The site on feline CD70 posed a mixed chemical problem. Leucines on short helices and a phenylalanine on a strand offered greasy surfaces, but arginines, acidic side chains and loop backbone lay close by. A binder had to cover the nonpolar patches without stranding the polar groups between them. All structures and binding outcomes here were computed, and none was measured.

The target sequence was: MDKNRPGRSGCEETWRPSRLLGHSCLERDMAELQLNHTGQRLDHRLRWQGSPALGRSFVDGLELDDGGQLRVRRGGVYRLHIQVTLANCSSSTRAARPPRATLTVGICSPAAHSISLLRLSFHGGCVAASQRLTPLARGDTLCTNLTLPLLPSANADETFFGVQLVHP

The starting design, a 76-residue minibinder, was: GISEEELEEKVELIHPSKKFIFLKIKKEKYVKDVIKVVKKYFEIKKIIINIKPSGIVYLYVKIKKPKEAYYEALKQ

Predicted structure:
């Protein structure tokens, strides 16, 4: 029995018969989201959905509200990851017309002021992607914004947003 | 068939949970074997299978309750 496996605690030694079933010692609040709506955009806010019927998409332990924004139920350190791919975009088109597009992820509620967590630019390209570890508090709502009039691809392989509790 | 160890190389565990399991399976041909392993350890409430054009499969398995085999595996 290997007691010193990288990234493991003592609890992982009870999980030997199949790694397909995951590790039962760790409780993970987690969400993998895809865009809820595409087409004409009325504001900067991106809206998300988390149904497993749609593919790589689910929500556990967090709450996805009616506005398509994710709310944290447990305080802790979370890993955020996001990728937004612009629809109808090619590298040659982008290079010829330098974009001023930004993609932001932040805490928009309940704090009195929005708190920025990620700010990305589409410099000469069609894809913005990043990840970050950050503390989040119970009740925090995560909001994402993409500069108008840019249209994100709704293809879940190209545009997605995920959150995972790493440390309660 | 394929052993659980060999199957592990064909599957990525995206979300382990007592409530549901979410898996990425490299090819459709492994789906039946993966479900067989999940049924070995859990009573299943619902399965959703999403097959992508690339042949990758996303498998959502809502768990009703663990079986005795699951608890025996935890003791090992």
């Amino acid at each position: 029995m290997d007691k010193n496996r990288p990234g493991r605690s003592g609890c992982e030694e009870t999980w030997r018969p199949s790694r397909l079933l995951g590790h039962s010692c760790l409780e993970r609040d987690m969400a993998e989201l895809q865009l809820n709506h595409t087409g004409q955009r009325l504001d900067h806010r991106l809206r998300w959905q988390g149904s497993p019927a749609l593919g790589r998409s689910f929500v556990d332990g967090l709450e996805l509200d009616d506005g398509g924004q994710l709310r944290v139920r447990r305080g802790g350190v979370y890993r955020l990851h996001i990728q937004v791919t612009l629809a109808n975009c090619s590298s040659s088109t982008r290079a010829a017309r330098p974009p001023r597009a930004t993609l932001t992820v932040g805490i928009c509620s309940p704090a009195a002021h929005s708190i920025s967590l990620l700010r990305l630019s589409f410099h000469g390209g069609c894809v913005a992607a990043s990840q970050r570890l950050t503390p989040l508090a119970r009740g925090d709502t995560l909001c994402t914004n993409l500069t108008l009039p840019l249209l994100p691809s709704a293809n879940a392989d190209e545009t997605f947003f995920g959150v995972q509790l790493v440390h309660p | 068939g394929i052993s659980e160890e060999e199957l592990e190389e064909k599957v990525e565990l995206i979300h382990p949970s007592k409530k549901f399991i979410f898996l990425k399976i490299k090819k459709e041909k492994y789906v039946k074997d993966v479900i067989k392993v999940v049924k070995k350890y859990f009573e299943i409430k619902k399965i959703i299978i999403n097959i992508k054009p690339s042949g990758i499969v996303y498998l959502y398995v809502k768990i009703k309750k663990p079986k005795e085999a699951y608890y025996e595996a935890l003791k090992q």

Edits were always made in the binder, and each candidate was compared with the parent sequence, meaning the best design up to that point.

The first candidate combined H15Q and N50G. The binder's His15 had rested against target Met30 and Phe58 and hydrogen-bonded to Asp60, while its Asn50 lay against target Gly55. The pair was predicted to be severely damaging, and no reliable complex emerged. Glutamine may have lacked the ring needed for that packing, or glycine may have loosened the strand.

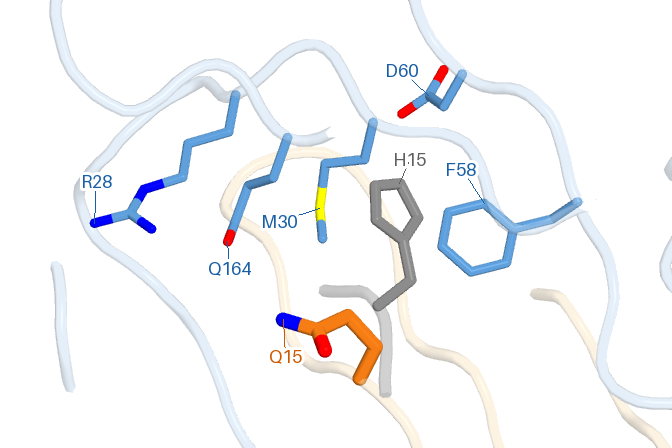
H15Q near Met30, Phe58 and Asp60, with the old side chain gray, the new one orange and target residues blue. Only one of the repeated predictions is pictured each time, with dashes for its possible hydrogen bonds; some don't hold up in repeat predictions, and the text doesn't count them.

K52Q and A73E came next. Lys52 had grazed the target's Asp157, and Ala73 had sat against its Pro17. These edits were predicted to be tolerated, with no real change, and the parent sequence was kept. Gln52 brushed target Gly55, Glu73 met Ser18, and the binder's Phe22 picked up target Pro52. Both edited sites were probably exposed enough to accept polar substitutes.

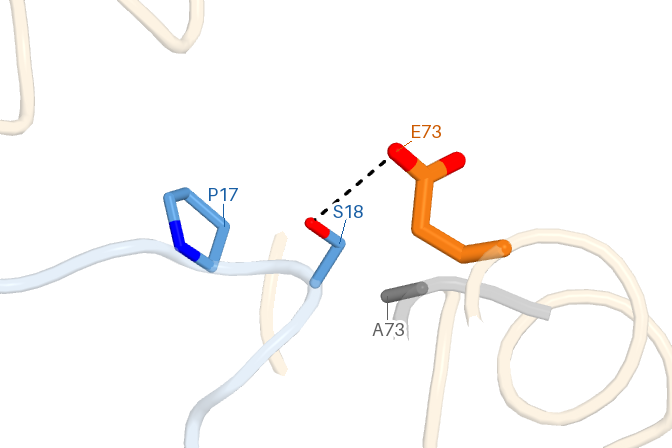
A73E beside the target's Pro17 and Ser18.

Another candidate paired F22Y with Q76E. Phe22 had lain across target Arg56 and Phe58, whereas the terminal Gln76 only skimmed target Arg16. Together they were expected to hurt badly, leaving the binder's placement uncertain. Burying a hydroxyl at position 22 could have been costly, though that edit was not isolated.

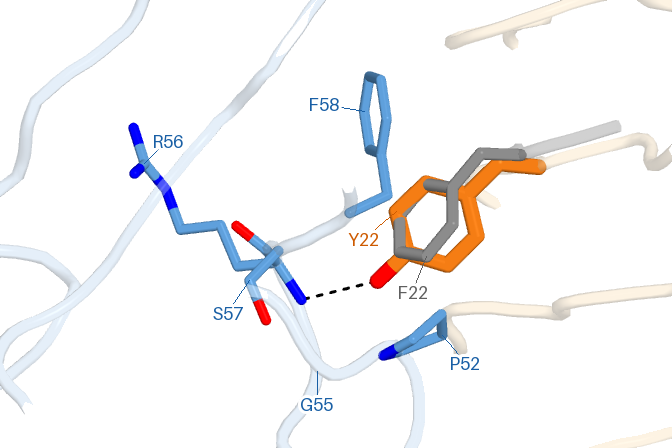
F22Y near the target's Pro52, Arg56 and Phe58.

S17F and Y60R replaced a serine hydrogen-bonded to target Asp60 and a tyrosine resting on target Pro52. The prediction was for heavy damage, with no dependable binding geometry. Phenylalanine could not supply the serine's hydrogen bond, and arginine gave up ring-against-proline packing, so either loss may have mattered.

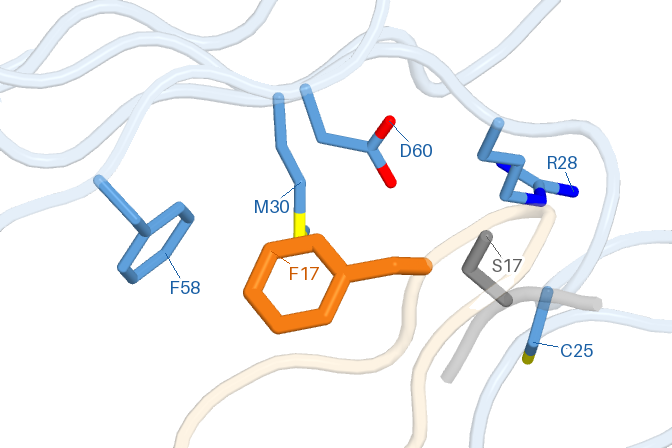
S17F near the target's Phe58 and Asp60.

F22L removed the ring covering target Arg56 and Phe58, and A73G, made with it, removed the methyl touching target Pro17. This candidate was expected to hurt and yielded no trustworthy complex. Leucine may have covered the patch less well, while glycine tends to destabilize helices.

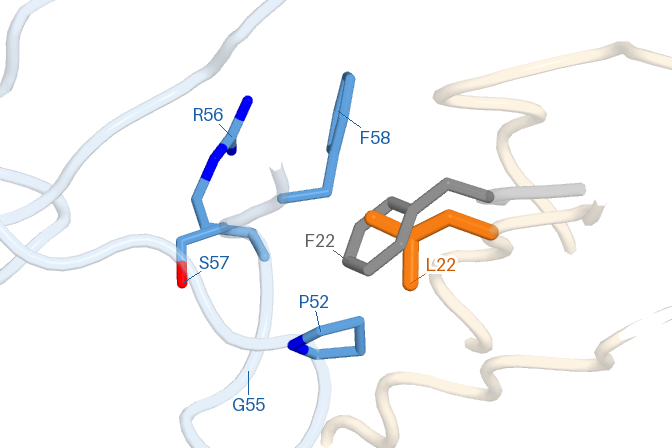
F22L near the target's Arg56 and Phe58.

F42N and L74I changed the phenylalanine against target Leu21 and the leucine against target Trp15. The combination was predicted to be very damaging, and the binder could not be placed with confidence. Asparagine was presumably a poor partner for leucine, and isoleucine's branching may have suited the helix less well.

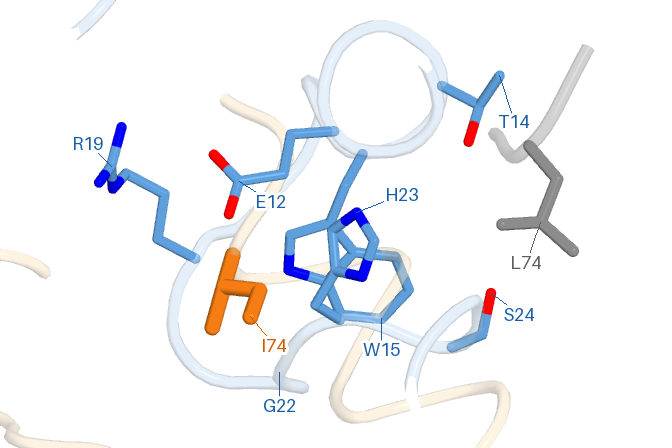
L74I laid onto the parent's pose, near the target's Trp15 and His23.

In the candidate with P16A and V38H, the outgoing proline had contacted target Gly22, and the valine had only just reached target Leu21. The edits were predicted to be advantageous, and this became the parent sequence. The binder shifted: Ala16 stayed against Gly22, His38 hydrogen-bonded to the backbone of target Leu20, and binder Glu8 gained hydrogen bonds along target Ser18 to Leu20. Histidine offered a polar group that valine lacked, and alanine freed a backbone NH, but their contributions could not be separated.

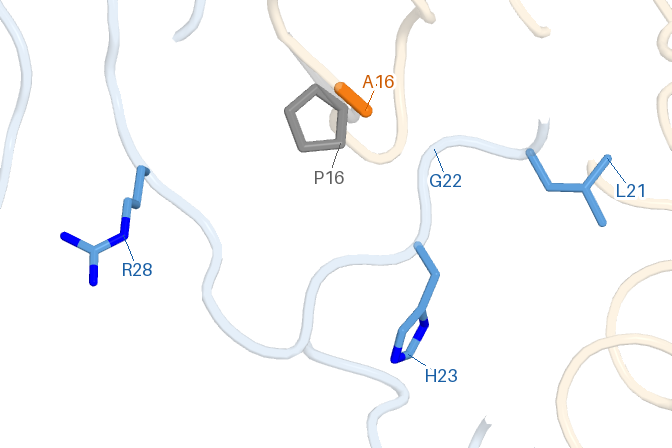
P16A beside the target's Leu21 and Gly22.

I21M and N50H followed. Ile21 had packed against target Leu21, and Asn50, besides touching target Gly55, now hydrogen-bonded to the backbone of Pro52. They were expected to hurt considerably. Met21 reached target Leu21 and Gly22, and His50 bonded to the backbone of target Ala53 instead. However, binder Ile14 left target Arg56 and Phe58, and binder Leu74 lost a backbone hydrogen bond to Arg16. The new side chains may have fitted locally at the expense of packing elsewhere.

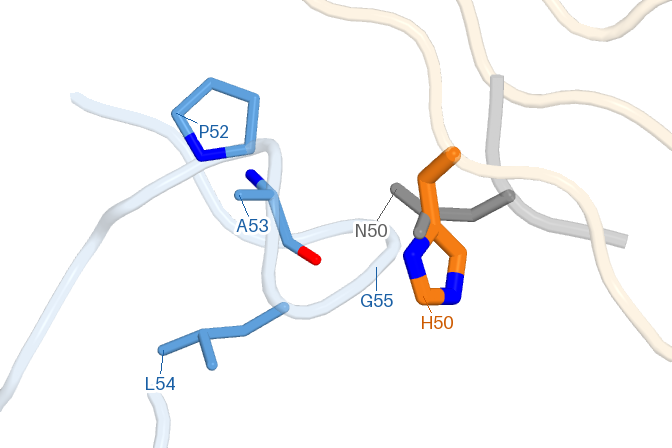
N50H beside the target's Pro52, Ala53 and Gly55.

H38M and Y60I replaced the histidine bonded to target Leu20's backbone and the tyrosine on target Pro52. A large penalty was predicted for these damaging edits, and no credible complex formed. Methionine could not donate a side-chain hydrogen bond, and isoleucine, like arginine earlier, offered the proline no aromatic face. Either could have been responsible.

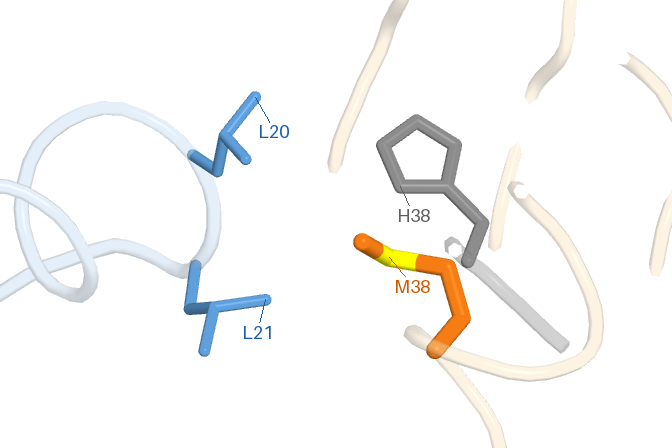
H38M near the target's Leu20 and Leu21.

V34E was tried with L74Y. Val34 had contacted target Leu20, while Leu74 lay against target Trp15 and His23 and shared a backbone hydrogen bond with Arg16. This pairing was expected to hurt greatly, and its binding mode was unresolved. A charge beside Leu20 seemed a likely liability, although tyrosine's bulk may also have interfered.

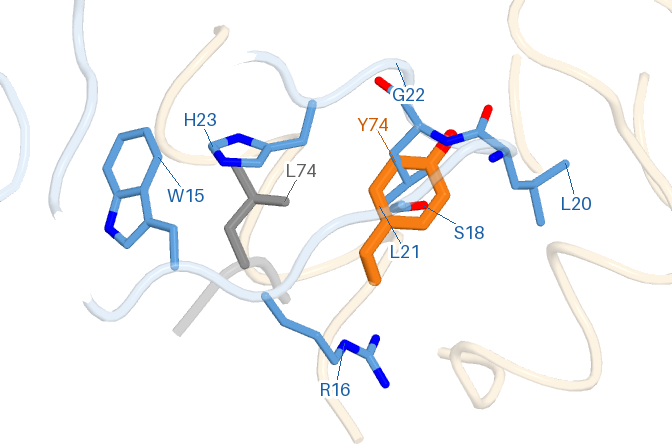
L74Y laid onto the parent's pose, near the target's Trp15, Arg16 and His23.

V37I, made alone, added a carbon to a helix residue touching target Leu20. It was expected to help and was carried forward into the parent sequence. Ile37 merely grazed target Leu21. Binder Glu8 gained packing on target Arg19, yet it and Asn50 each lost a hydrogen bond to the target backbone. These contacts did not explain the gain; better packing within the binder was one possibility.

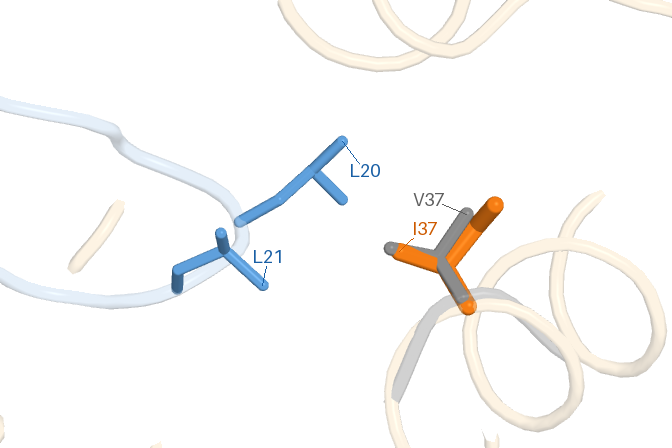
V37I beside the target's Leu20 and Leu21.

K18N and F20K altered a loop lysine in faint contact with target Glu27 and a phenylalanine lying on target Phe58 and Asp60. The result was predicted to be strongly damaging. In a shifted pose, Asn18 made backbone hydrogen bonds with target Ser24 and Leu26, and Lys20 formed a salt bridge with Asp60 and bonded to Val59's backbone. Neither binder position 20 nor Ile14 covered Phe58 any longer, which suggested that the polar gains could not repay lost nonpolar burial.

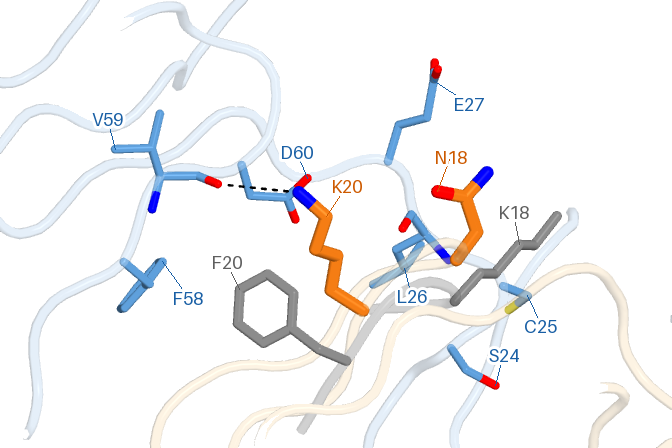
K18N and F20K near the target's Leu26, Glu27, Phe58 and Asp60.

L13T came with Q76N. Leu13 had by then settled against target Arg19 and Gly22, and Gln76 still skimmed target Arg16. The candidate was expected to hurt substantially. Thr13 scarcely reached Arg19, and Asn76 held no lasting contact. Binder Glu9 lost its salt bridge to Arg19, and Ile14 and Tyr71 left target Phe58 and Trp15, respectively. Threonine may have been too polar for this stretch of the interface.

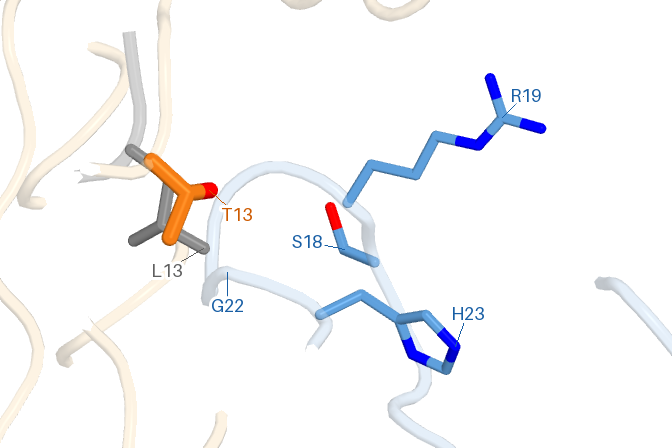
L13T near the target's Arg19 and Gly22.

L13V and Q76D edited the same leucine, on target Arg19 and Gly22, and the same glutamine, near Arg16. This version was predicted to be advantageous and became the parent sequence. The binder moved, placing Val13 against target Leu20, Gly22 and Leu26, while Asp76 made no persistent contact. Binder His15 and Ala16 hydrogen-bonded to the Leu26 backbone, and Glu4 bonded to target Ser18 as Glu8 gave up its bonds to Ser18 and Arg19. Since valine and threonine are similar in size, nonpolar character probably mattered, although the terminal edits also differed.

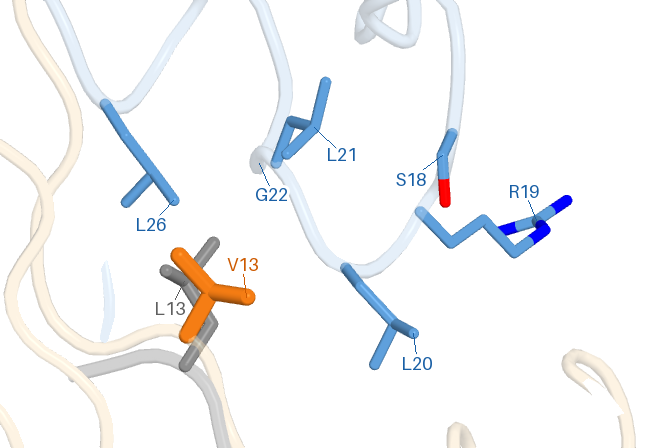
L13V near the target's Leu20, Gly22 and Leu26.

F22Y was then combined with I37F. Phe22 had covered target Pro52, Arg56 and Phe58, and Ile37 now rested on target Leu20. These edits were predicted to be highly damaging. Tyr22 hydrogen-bonded to the Arg56 backbone but no longer packed on Pro52, while Phe37 touched both Leu20 and Leu21. Binder Glu8 regained hydrogen bonds, but Glu4, Val13 and Ile14 lost target Ser18, Leu26 and Arg56, respectively. The added bulk at either site may have pushed neighbors out of place.

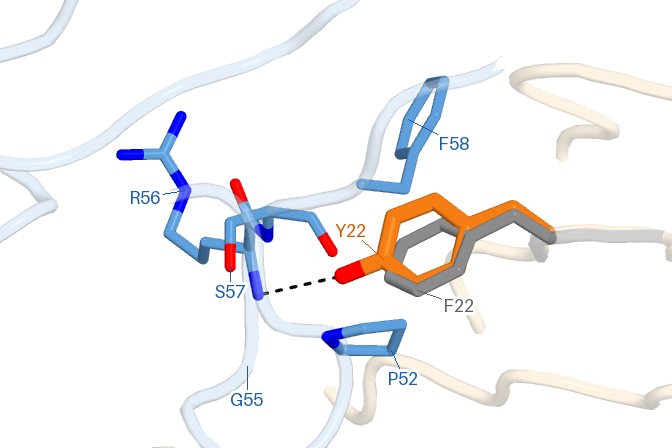
F22Y near the target's Pro52, Arg56 and Phe58.

The best design carried L13V, P16A, V37I, V38H and Q76D. It had a confidently modelled interface and was predicted to bind far better than the start.

Its sequence was: GISEEELEEKVEVIHASKKFIFLKIKKEKYVKDVIKIHKKYFEIKKIIINIKPSGIVYLYVKIKKPKEAYYEALKD

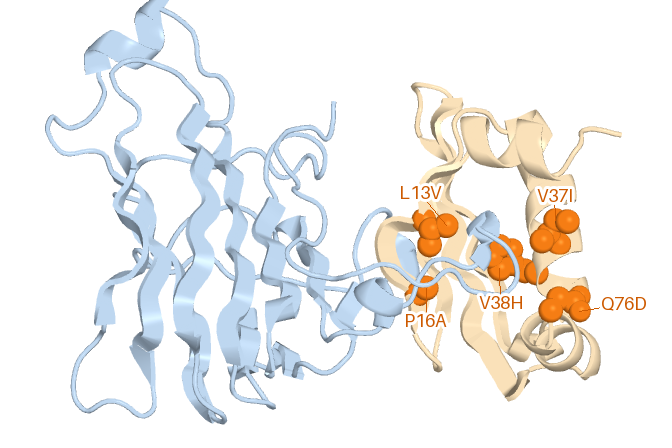
The final complex, with the target pale blue, the binder pale orange and side chains that differ from the start as orange spheres.

The predictions favored nonpolar cover on two target patches. Leu20 and Leu21 were met by the binder's Leu7, Val11, Val13, Ile21, Ile37, Tyr41 and Phe42, with compact aliphatic side chains preferred at 13 and 37. The surface around target Pro52, Arg56 and Phe58 was met by binder Ile14 and the rings of Phe20, Phe22, Tyr58 and Tyr60. Favored polar contacts bordered these patches: binder His15 and Ser17 bonded to target Asp60, His38 to the Leu20 backbone, Asn50 to the Ala53 backbone, and Ala16's backbone to that of Leu26 and Glu27.

The predictions disfavored candidates that put polar or charged groups at binder positions 13, 20, 34 or 42, put a large ring at 17 or 37, or replaced His15, Phe22, Asn50, Tyr60 or Leu74. Because those edits came in pairs, individual blame remained uncertain. Throughout, new hydrogen bonds or salt bridges did not rescue a candidate whose Ile14 lost its packing near target Arg56 and Phe58.